The target is a helix-turn-helix protein, or possibly one domain of it. The binding site lies mainly along its N-terminal stretch and first helix.

Target sequence: MYPKITLAAARVNAGLTQEEAAKLIGVSKATLQNYEAGKTVPNWEIVHRIEETYHFPIDFIFLSSNSLLAKNEKGGTTNGQPNRL

Starting minibinder, 65 residues: SMSKEELKDDIKDMINALKEQIEVLIEQIKEGPKSLEDLIQIILGIIFIPRLINKIIEKIKELLQ

Backbone model:
């Protein structure tokens, strides 16, 4: 199933800049940028804060869903399976 | 109040996020729906785009005041 919503789009929909979102989530701006680019995978605690901060079900976010759903199996293993264009 | 340079950077980021989301939607349309679920996903994506545009417009209004 192809994703409909990117992590960056979910943040913009919440009305947040990267700096504002990073502060509320508790990570650096650079770390959030890496999450949005698909370079790193947020752990379970960060995923929870993202869902609370954006008020948007994480299950509908593709890049995060593929990488974040792997948390149930490995506890935050990064494998960087980014969206293919 | 925020500096205009920071606000311009924020708007550029928001426009990039919108562009990426539109590219995802275009690829889904080009492949074509192969099921009812695929069609529903395309329709939901179409609905989401105006929401992003409205958020960008609100940020642009802040820049212009």
């Amino acid at each position: 199933m192809y994703p409909k919503i990117t992590l960056a789009a979910a943040r913009v929909n919440a009305g947040l800049t990267q700096e504002e979102a990073a502060k509320l989530i508790g990570v650096s701006k650079a770390t959030l940028q890496n999450y949005e680019a698909g370079k790193t995978v947020p752990n379970w605690e960060i995923v929870h804060r993202i869902e609370e901060t954006y008020h948007f079900p994480i299950d509908f976010i593709f890049l995060s869903s593929n990488s974040l759903l792997a948390k149930n199996e490995k506890g935050g293993t990064t494998n960087g399976q980014p969206n293919r264009l | 109040s925020m500096s205009k340079e920071e606000l311009k950077d924020d708007i550029k980021d928001m426009i990039n996020a919108l562009k990426e989301q539109i590219e995802v939607l275009i690829e889904q349309i080009k492949e074509g729906p192969k099921s009812l679920e695929d069609l529903i996903q395309i329709i939901l994506g179409i609905i989401f785009i105006p929401r992003l545009i409205n958020k960008i417009i609100e940020k642009i209004k802040e820049l212009l005041q």

Nothing here is measured: the structures and the effects of the edits are all computed predictions.

At the start, the binder's helix 1 places Q21 against the backbone of target K4 and T6, and D13 in a salt bridge with target R11. Its helix 2 lays F48 and L52 over target I5, A9, V12, N13 and F56. Each design edits the best binder so far, called the baseline. Residues belong to the binder unless marked as the target's.

Q: Do Q28→A, E37→D and L52→K improve binding?

A: No, predicted binding is far worse. Q28 and E37 only graze the target's N-terminus, whereas L52 rests on target A9, V12 and N13. A charge on that largely nonpolar patch may be costly, but the design has no reliable pose to confirm it.

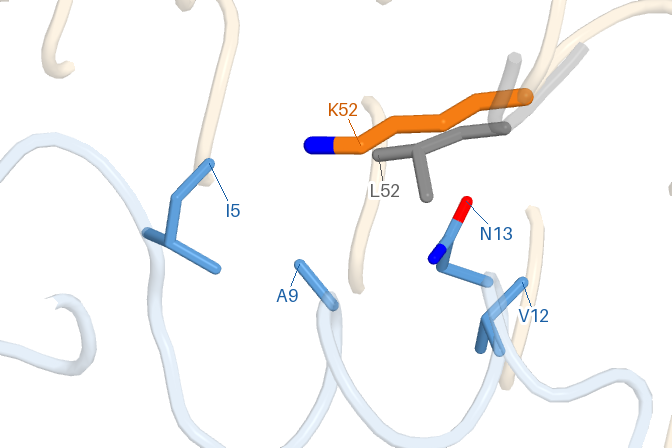
L52→K beside target I5, A9, V12 and N13, with the old side chain gray, the new one orange and the target's residues blue. These views use one predicted model apiece and draw its polar contacts as dashes; the text counts only contacts that most of the models share.

Q: If Q21→I, Q41→D and F48→Q were the only differences from the baseline, would binding stay the same?

A: No, it is predicted to fall sharply, and the binder cannot be placed with confidence. Isoleucine cannot make Q21's hydrogen bonds, glutamine replaces a ring covering target I5 and F56, and aspartate shortens the side chain lying against target K4. Any of these could contribute.

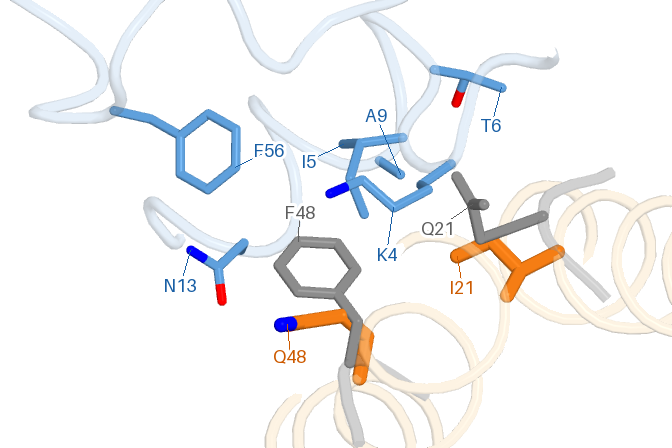
F48→Q and Q21→I with target K4, I5, T6, A9, N13 and F56.

Q: Might A17→Y, E23→K and K55→E make this a weaker binder?

A: Yes, far weaker in the prediction, with no dependable pose. A17 sits against target A8, where tyrosine may not fit. K55→E reverses a charge beside target V12 and N13, while E23 has no lasting contact to lose.

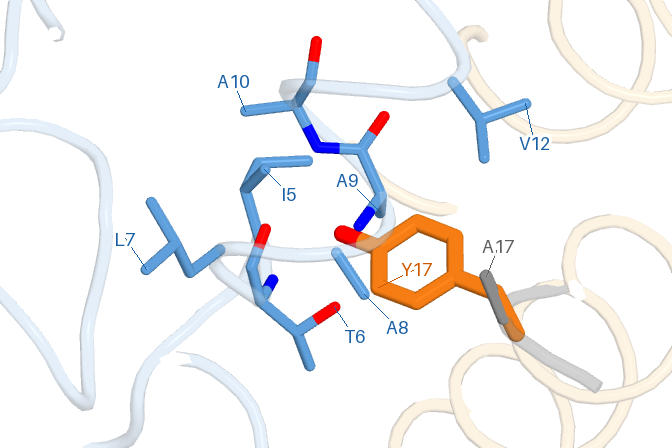
A17→Y among target residues I5 through A10, and V12.

Q: Were the binder to carry I40→F, how would it fare?

A: Likely better than the baseline. I40, on helix 2, makes no consistent contact, but the larger phenylalanine reaches target F60, and L44 settles onto target I5. The added nonpolar packing plausibly explains the gain. The edit is kept.

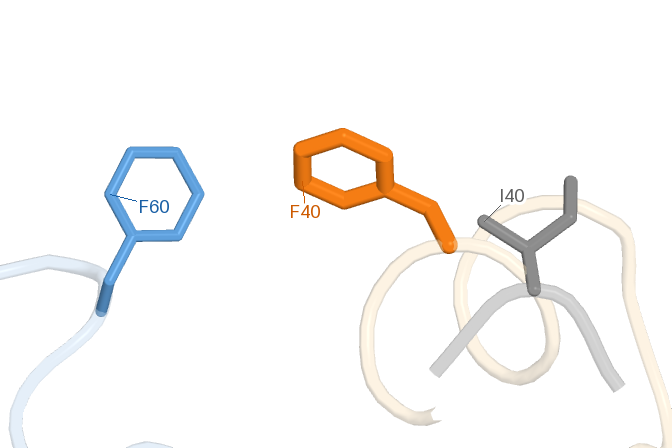
I40→F with target F60.

Q: Are E31→R, L44→M and K55→I favourable or unfavourable for binding?

A: Unfavourable, as modelled. Position 31 trades packing on target Y2 for a hydrogen bond to the backbone of target M1, and position 55 keeps target V12 while exchanging target G15 for N13. M44 loses leucine's hold on target I5 and F60, which may be the main cost.

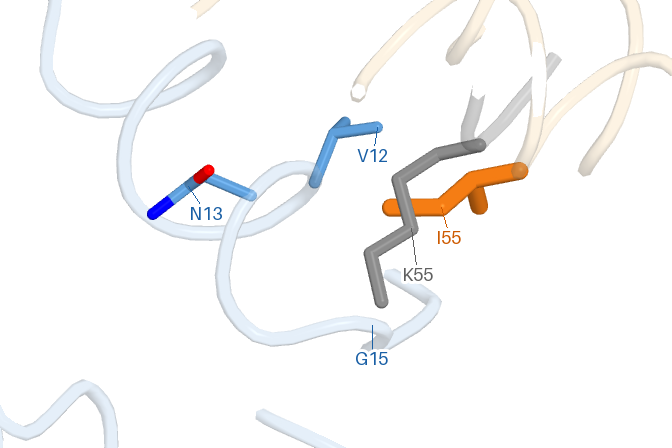
K55→I near target V12, N13 and G15.

Q: Do D38→P, F48→I and L52→F improve binding?

A: No, computed binding is much worse, and no trustworthy pose emerges. D38 hardly meets the target, but proline could disturb helix 2. The other edits reshape the side chains covering target A9 and N13, so the cause remains open.

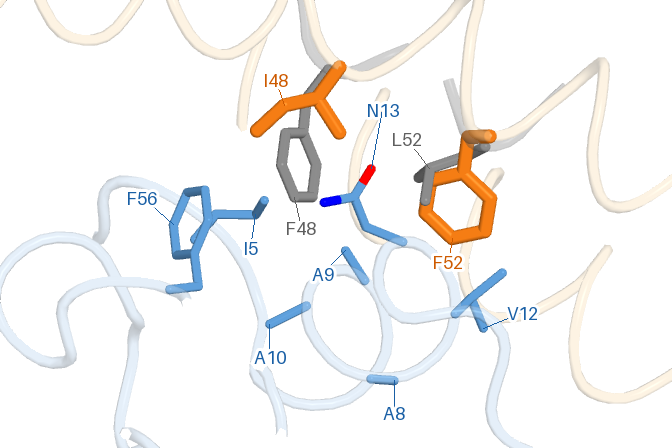
F48→I and L52→F with target I5, A9, V12, N13 and F56.

Q: With only Q21→E and F48→V changed, would binding stay the same?

A: Yes, it is predicted to be about the same. Glutamate preserves the hydrogen bonds to target T6, while valine retains only target I5 from the ring's broad footprint. The binder shifts away from target F60 but gains contacts with target P3 and K4, perhaps in compensation. The baseline stands.

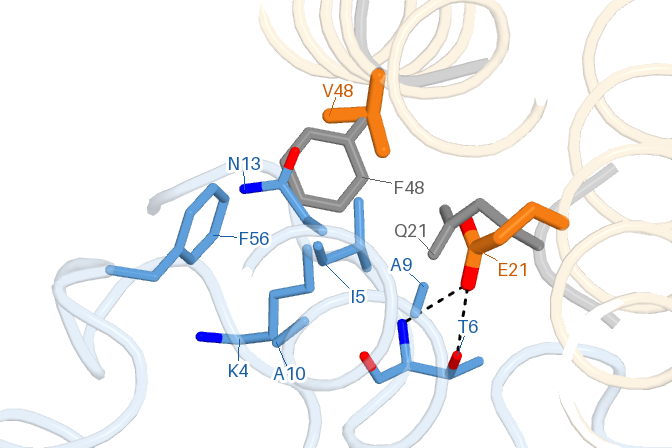
Q21→E and F48→V with target I5, T6, A9, N13 and F56.

Q: Could F40→V, Q41→E and F48→L weaken the binder?

A: No, it is predicted to be stronger, and all three edits carry forward. E41 turns a glancing contact with target K4 into a salt bridge. However, V40 gives up target F60, and L48 covers only target I5 and N13. The contacts do not clearly explain the gain.

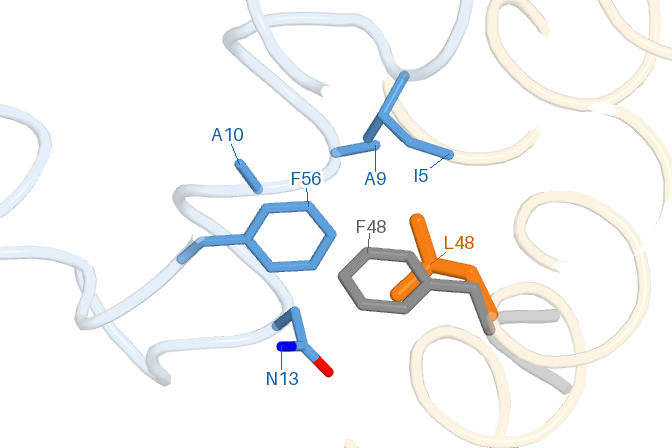
F48→L with target I5, A9, A10, N13 and F56.

Q: How would the binder fare with E20→K, E27→N and L52→F?

A: Likely far worse, with no credible pose. E20 and E27 merely brush target T6 and Y2, whereas L52 fits against target A9, V12 and N13. Both designs with F52 lose their pose, suggesting that the ring is too bulky, though neither isolates it.

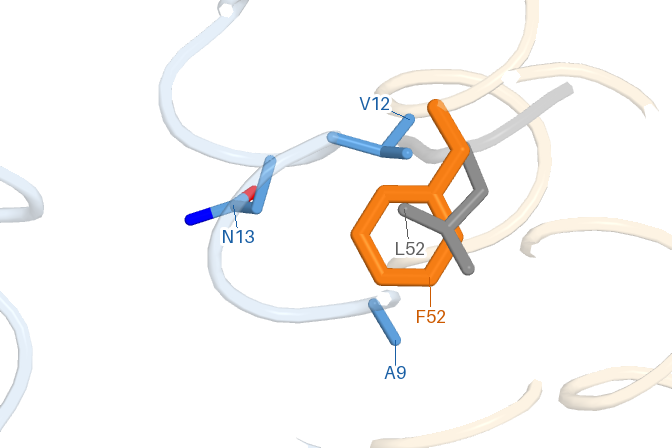
L52→F facing target A9, V12 and N13.

Q: Is E41→Q favourable or unfavourable?

A: Favourable in the prediction, and it is kept. The salt bridge to target K4 gives way to a hydrogen bond with that residue's backbone. An amide can donate a hydrogen bond, which a carboxylate cannot, and is cheaper to withdraw from water. The earlier gain therefore probably owes little to Q41→E.

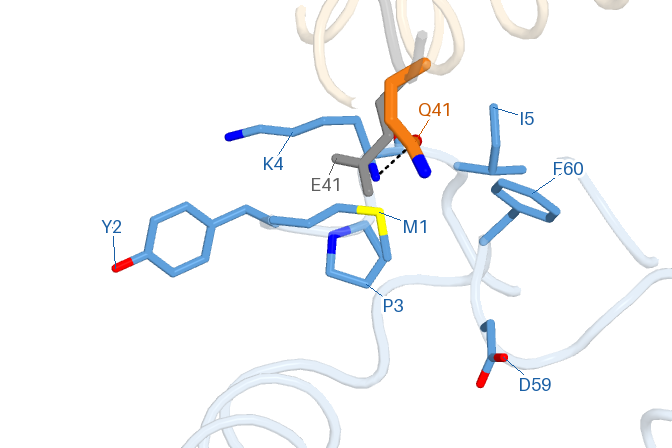
E41→Q with target M1 through I5, D59 and F60.

Q: Do V40→F, I47→P and P50→I improve binding?

A: Yes, modelled binding improves, and this becomes the baseline. V40 only skims target F60, while F40 packs against target M1. Positions 47 and 50 make no stable contact before or after, but moving a proline may change how helix 2 bends. The pose shifts, bringing V24 onto target F62 and Q41 to target Y2 and P3. No single edit can be credited.

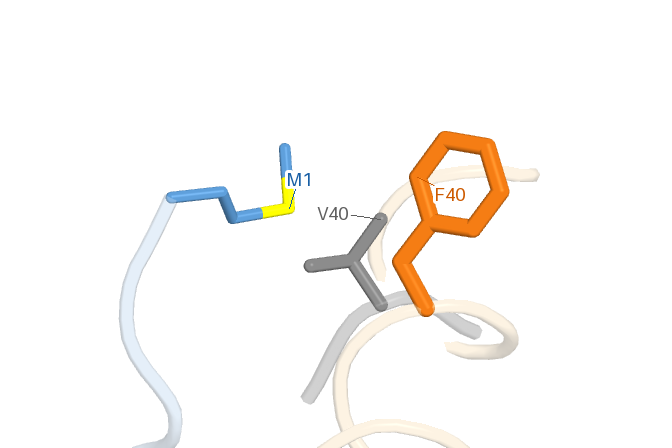
V40→F with target M1.

Q: If Q41→W, G45→Y and L48→M were the only differences, would binding hold steady?

A: No, a steep drop is predicted, with no reliable placement. Q41 hydrogen-bonds to the backbone of target Y2 and K4, and G45 and L48 lie by target P3. Large rings at 41 and 45 may crowd this stretch while sacrificing glutamine's bonds.

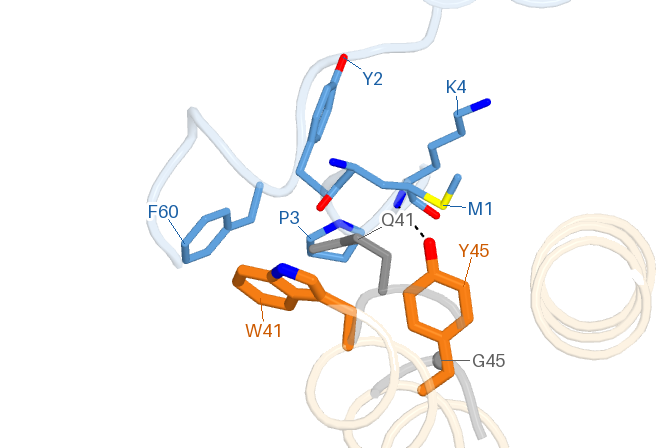
Q41→W and G45→Y with target M1 through K4, and F60.

Q: Might D13→N, Q21→H and V24→Q make a weaker binder?

A: Yes, much weaker as computed, and the pose moves. N13 keeps the hydrogen bond to target Q18 but lacks the charge for a salt bridge with target R11. H21 loses the backbone bonds to target K4 and T6, and Q24 scarcely reaches target F62. Each edit loosens part of helix 1's grip.

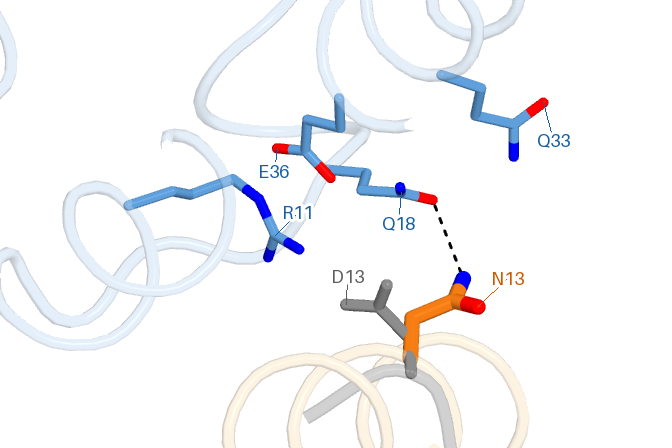
D13→N with target R11, Q18, Q33 and E36.

Q: Were the binder to carry D13→P and L52→Q, how would it compare?

A: Likely on par with the baseline, which stays. Proline gives up the bonds to target R11 and Q18, while glutamine still lies against target A9 and V12. New hydrogen bonds from E20 to target S65 may offset the losses. The salt bridge thus seems dispensable here.

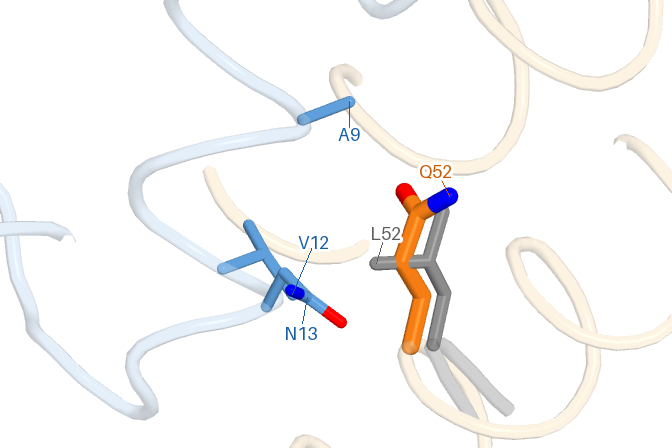
L52→Q with target A9, V12 and N13.

Q: Are E20→S, Q41→M and L48→M favourable or unfavourable?

A: Strongly unfavourable, by prediction. Position 20 remains marginal, and M48 exchanges target P3 for target N13 and F56 as the pose shifts. M41 touches target M1 but cannot reproduce glutamine's bonds to the backbone of target Y2 and K4, a plausible source of the loss.

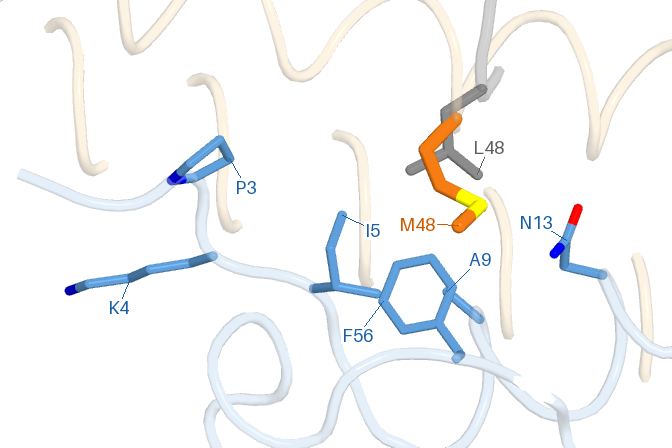
L48→M with target P3, I5, N13 and F56.

Q: Do D13→H, L44→M and G45→I improve binding?

A: No, expected binding is far worse. H13 loses the salt bridge to target R11, and M44 lets go of target M1, Y2 and P3. I45 does meet target P3, in a shifted pose. Methionine again fails to keep leucine's contacts at 44, hinting that shape matters as well as hydrophobicity.

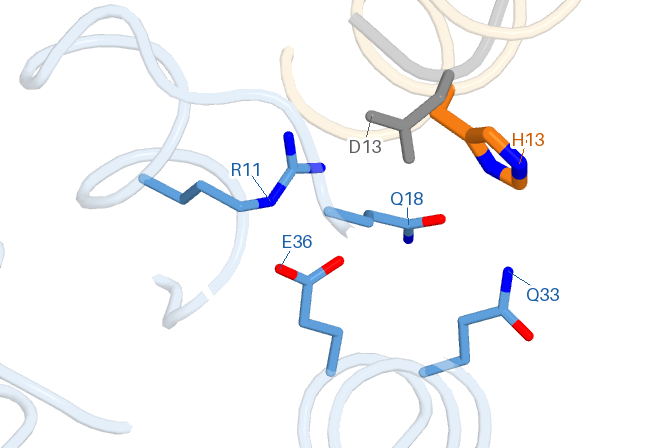
D13→H with target R11, Q18, Q33 and E36.

Q: If Q21→Y were the only difference, would binding stay the same?

A: No, it is predicted to decrease greatly. Tyrosine still packs against target I5 and A9 but makes no hydrogen bond to the backbone of target K4 or T6, and V24 leaves target F62. Packing alone appears insufficient at 21.

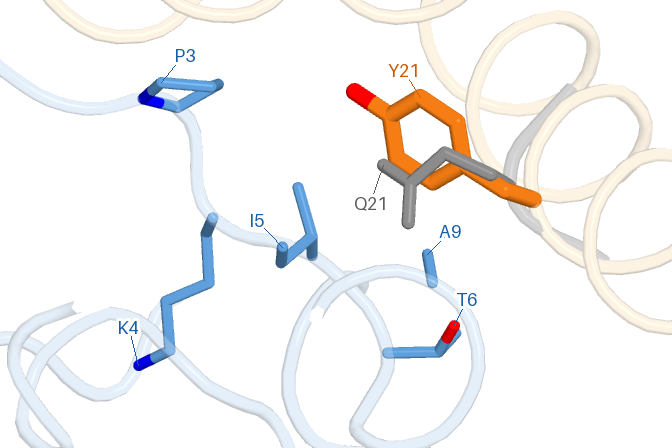
Q21→Y with target P3, K4, I5, T6 and A9.

Q: Could Q21→N and L48→F make this a weaker binder?

A: No, it is stronger in the prediction, and both edits are kept. The shorter amide loses the bond to target K4 but retains the one to the backbone of target T6. F48 adds target N13 to leucine's contacts with target P3 and I5. Q41 loses its backbone bonds but gains target F60. Broader packing may outweigh the lost bonds, though the edits cannot be separated.

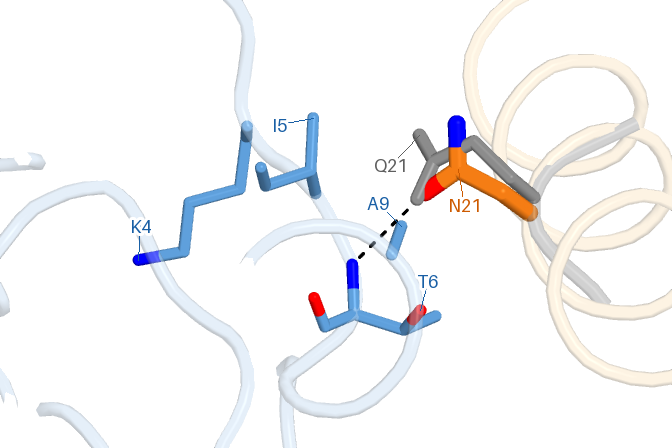
Q21→N with target K4, I5, T6 and A9.

This last design is the best overall, with a confidently modelled interface and far better predicted binding than the start. Its net edits are Q21→N, I40→F, I47→P and P50→I.

Final sequence: SMSKEELKDDIKDMINALKENIEVLIEQIKEGPKSLEDLFQIILGIPFIIRLINKIIEKIKELLQ

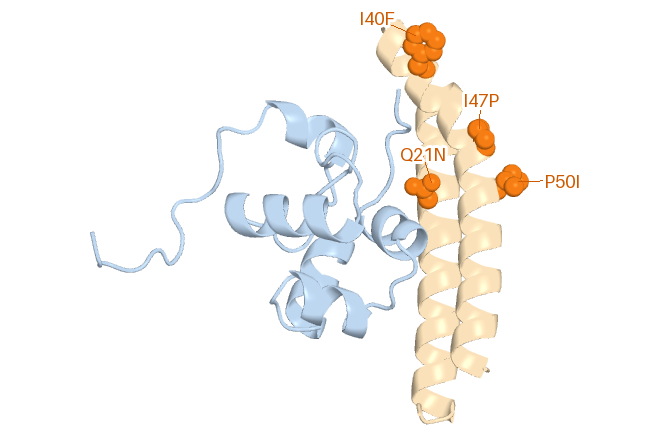
The final complex, with the target pale blue, the binder pale orange and the side chains that differ from the start as orange spheres.

On helix 1, the predictions favor a polar side chain at 21 that hydrogen-bonds to the backbone of target T6 while packing on target I5 and A9. Asparagine, glutamine and glutamate all do so; tyrosine and histidine do not. The best design also keeps a small A17 against target A8, V24 against target T6 and F62, and D13 paired with target R11, although one design loses that pair without penalty.

On helix 2, they favor leucine at 44 over the target's N-terminus, phenylalanine or leucine at 48 on target I5, and leucine at 52 on target A9 and V12, where glutamine also seems tolerated. Glutamine beats glutamate at 41, despite the nearby target K4. Phenylalanine improves on isoleucine at 40, though it is not among the final contacts, and proline at 47 rather than 50 accompanies a gain.

The clearest thing to avoid is tyrosine at 21. Combined edits also argue, less directly, against bulk at 17, 41 or 45, methionine at 41 or 44, and lysine or phenylalanine at 52. Overall, the predictions favor amides along the target's N-terminal backbone and closely fitting nonpolar side chains around its first helix.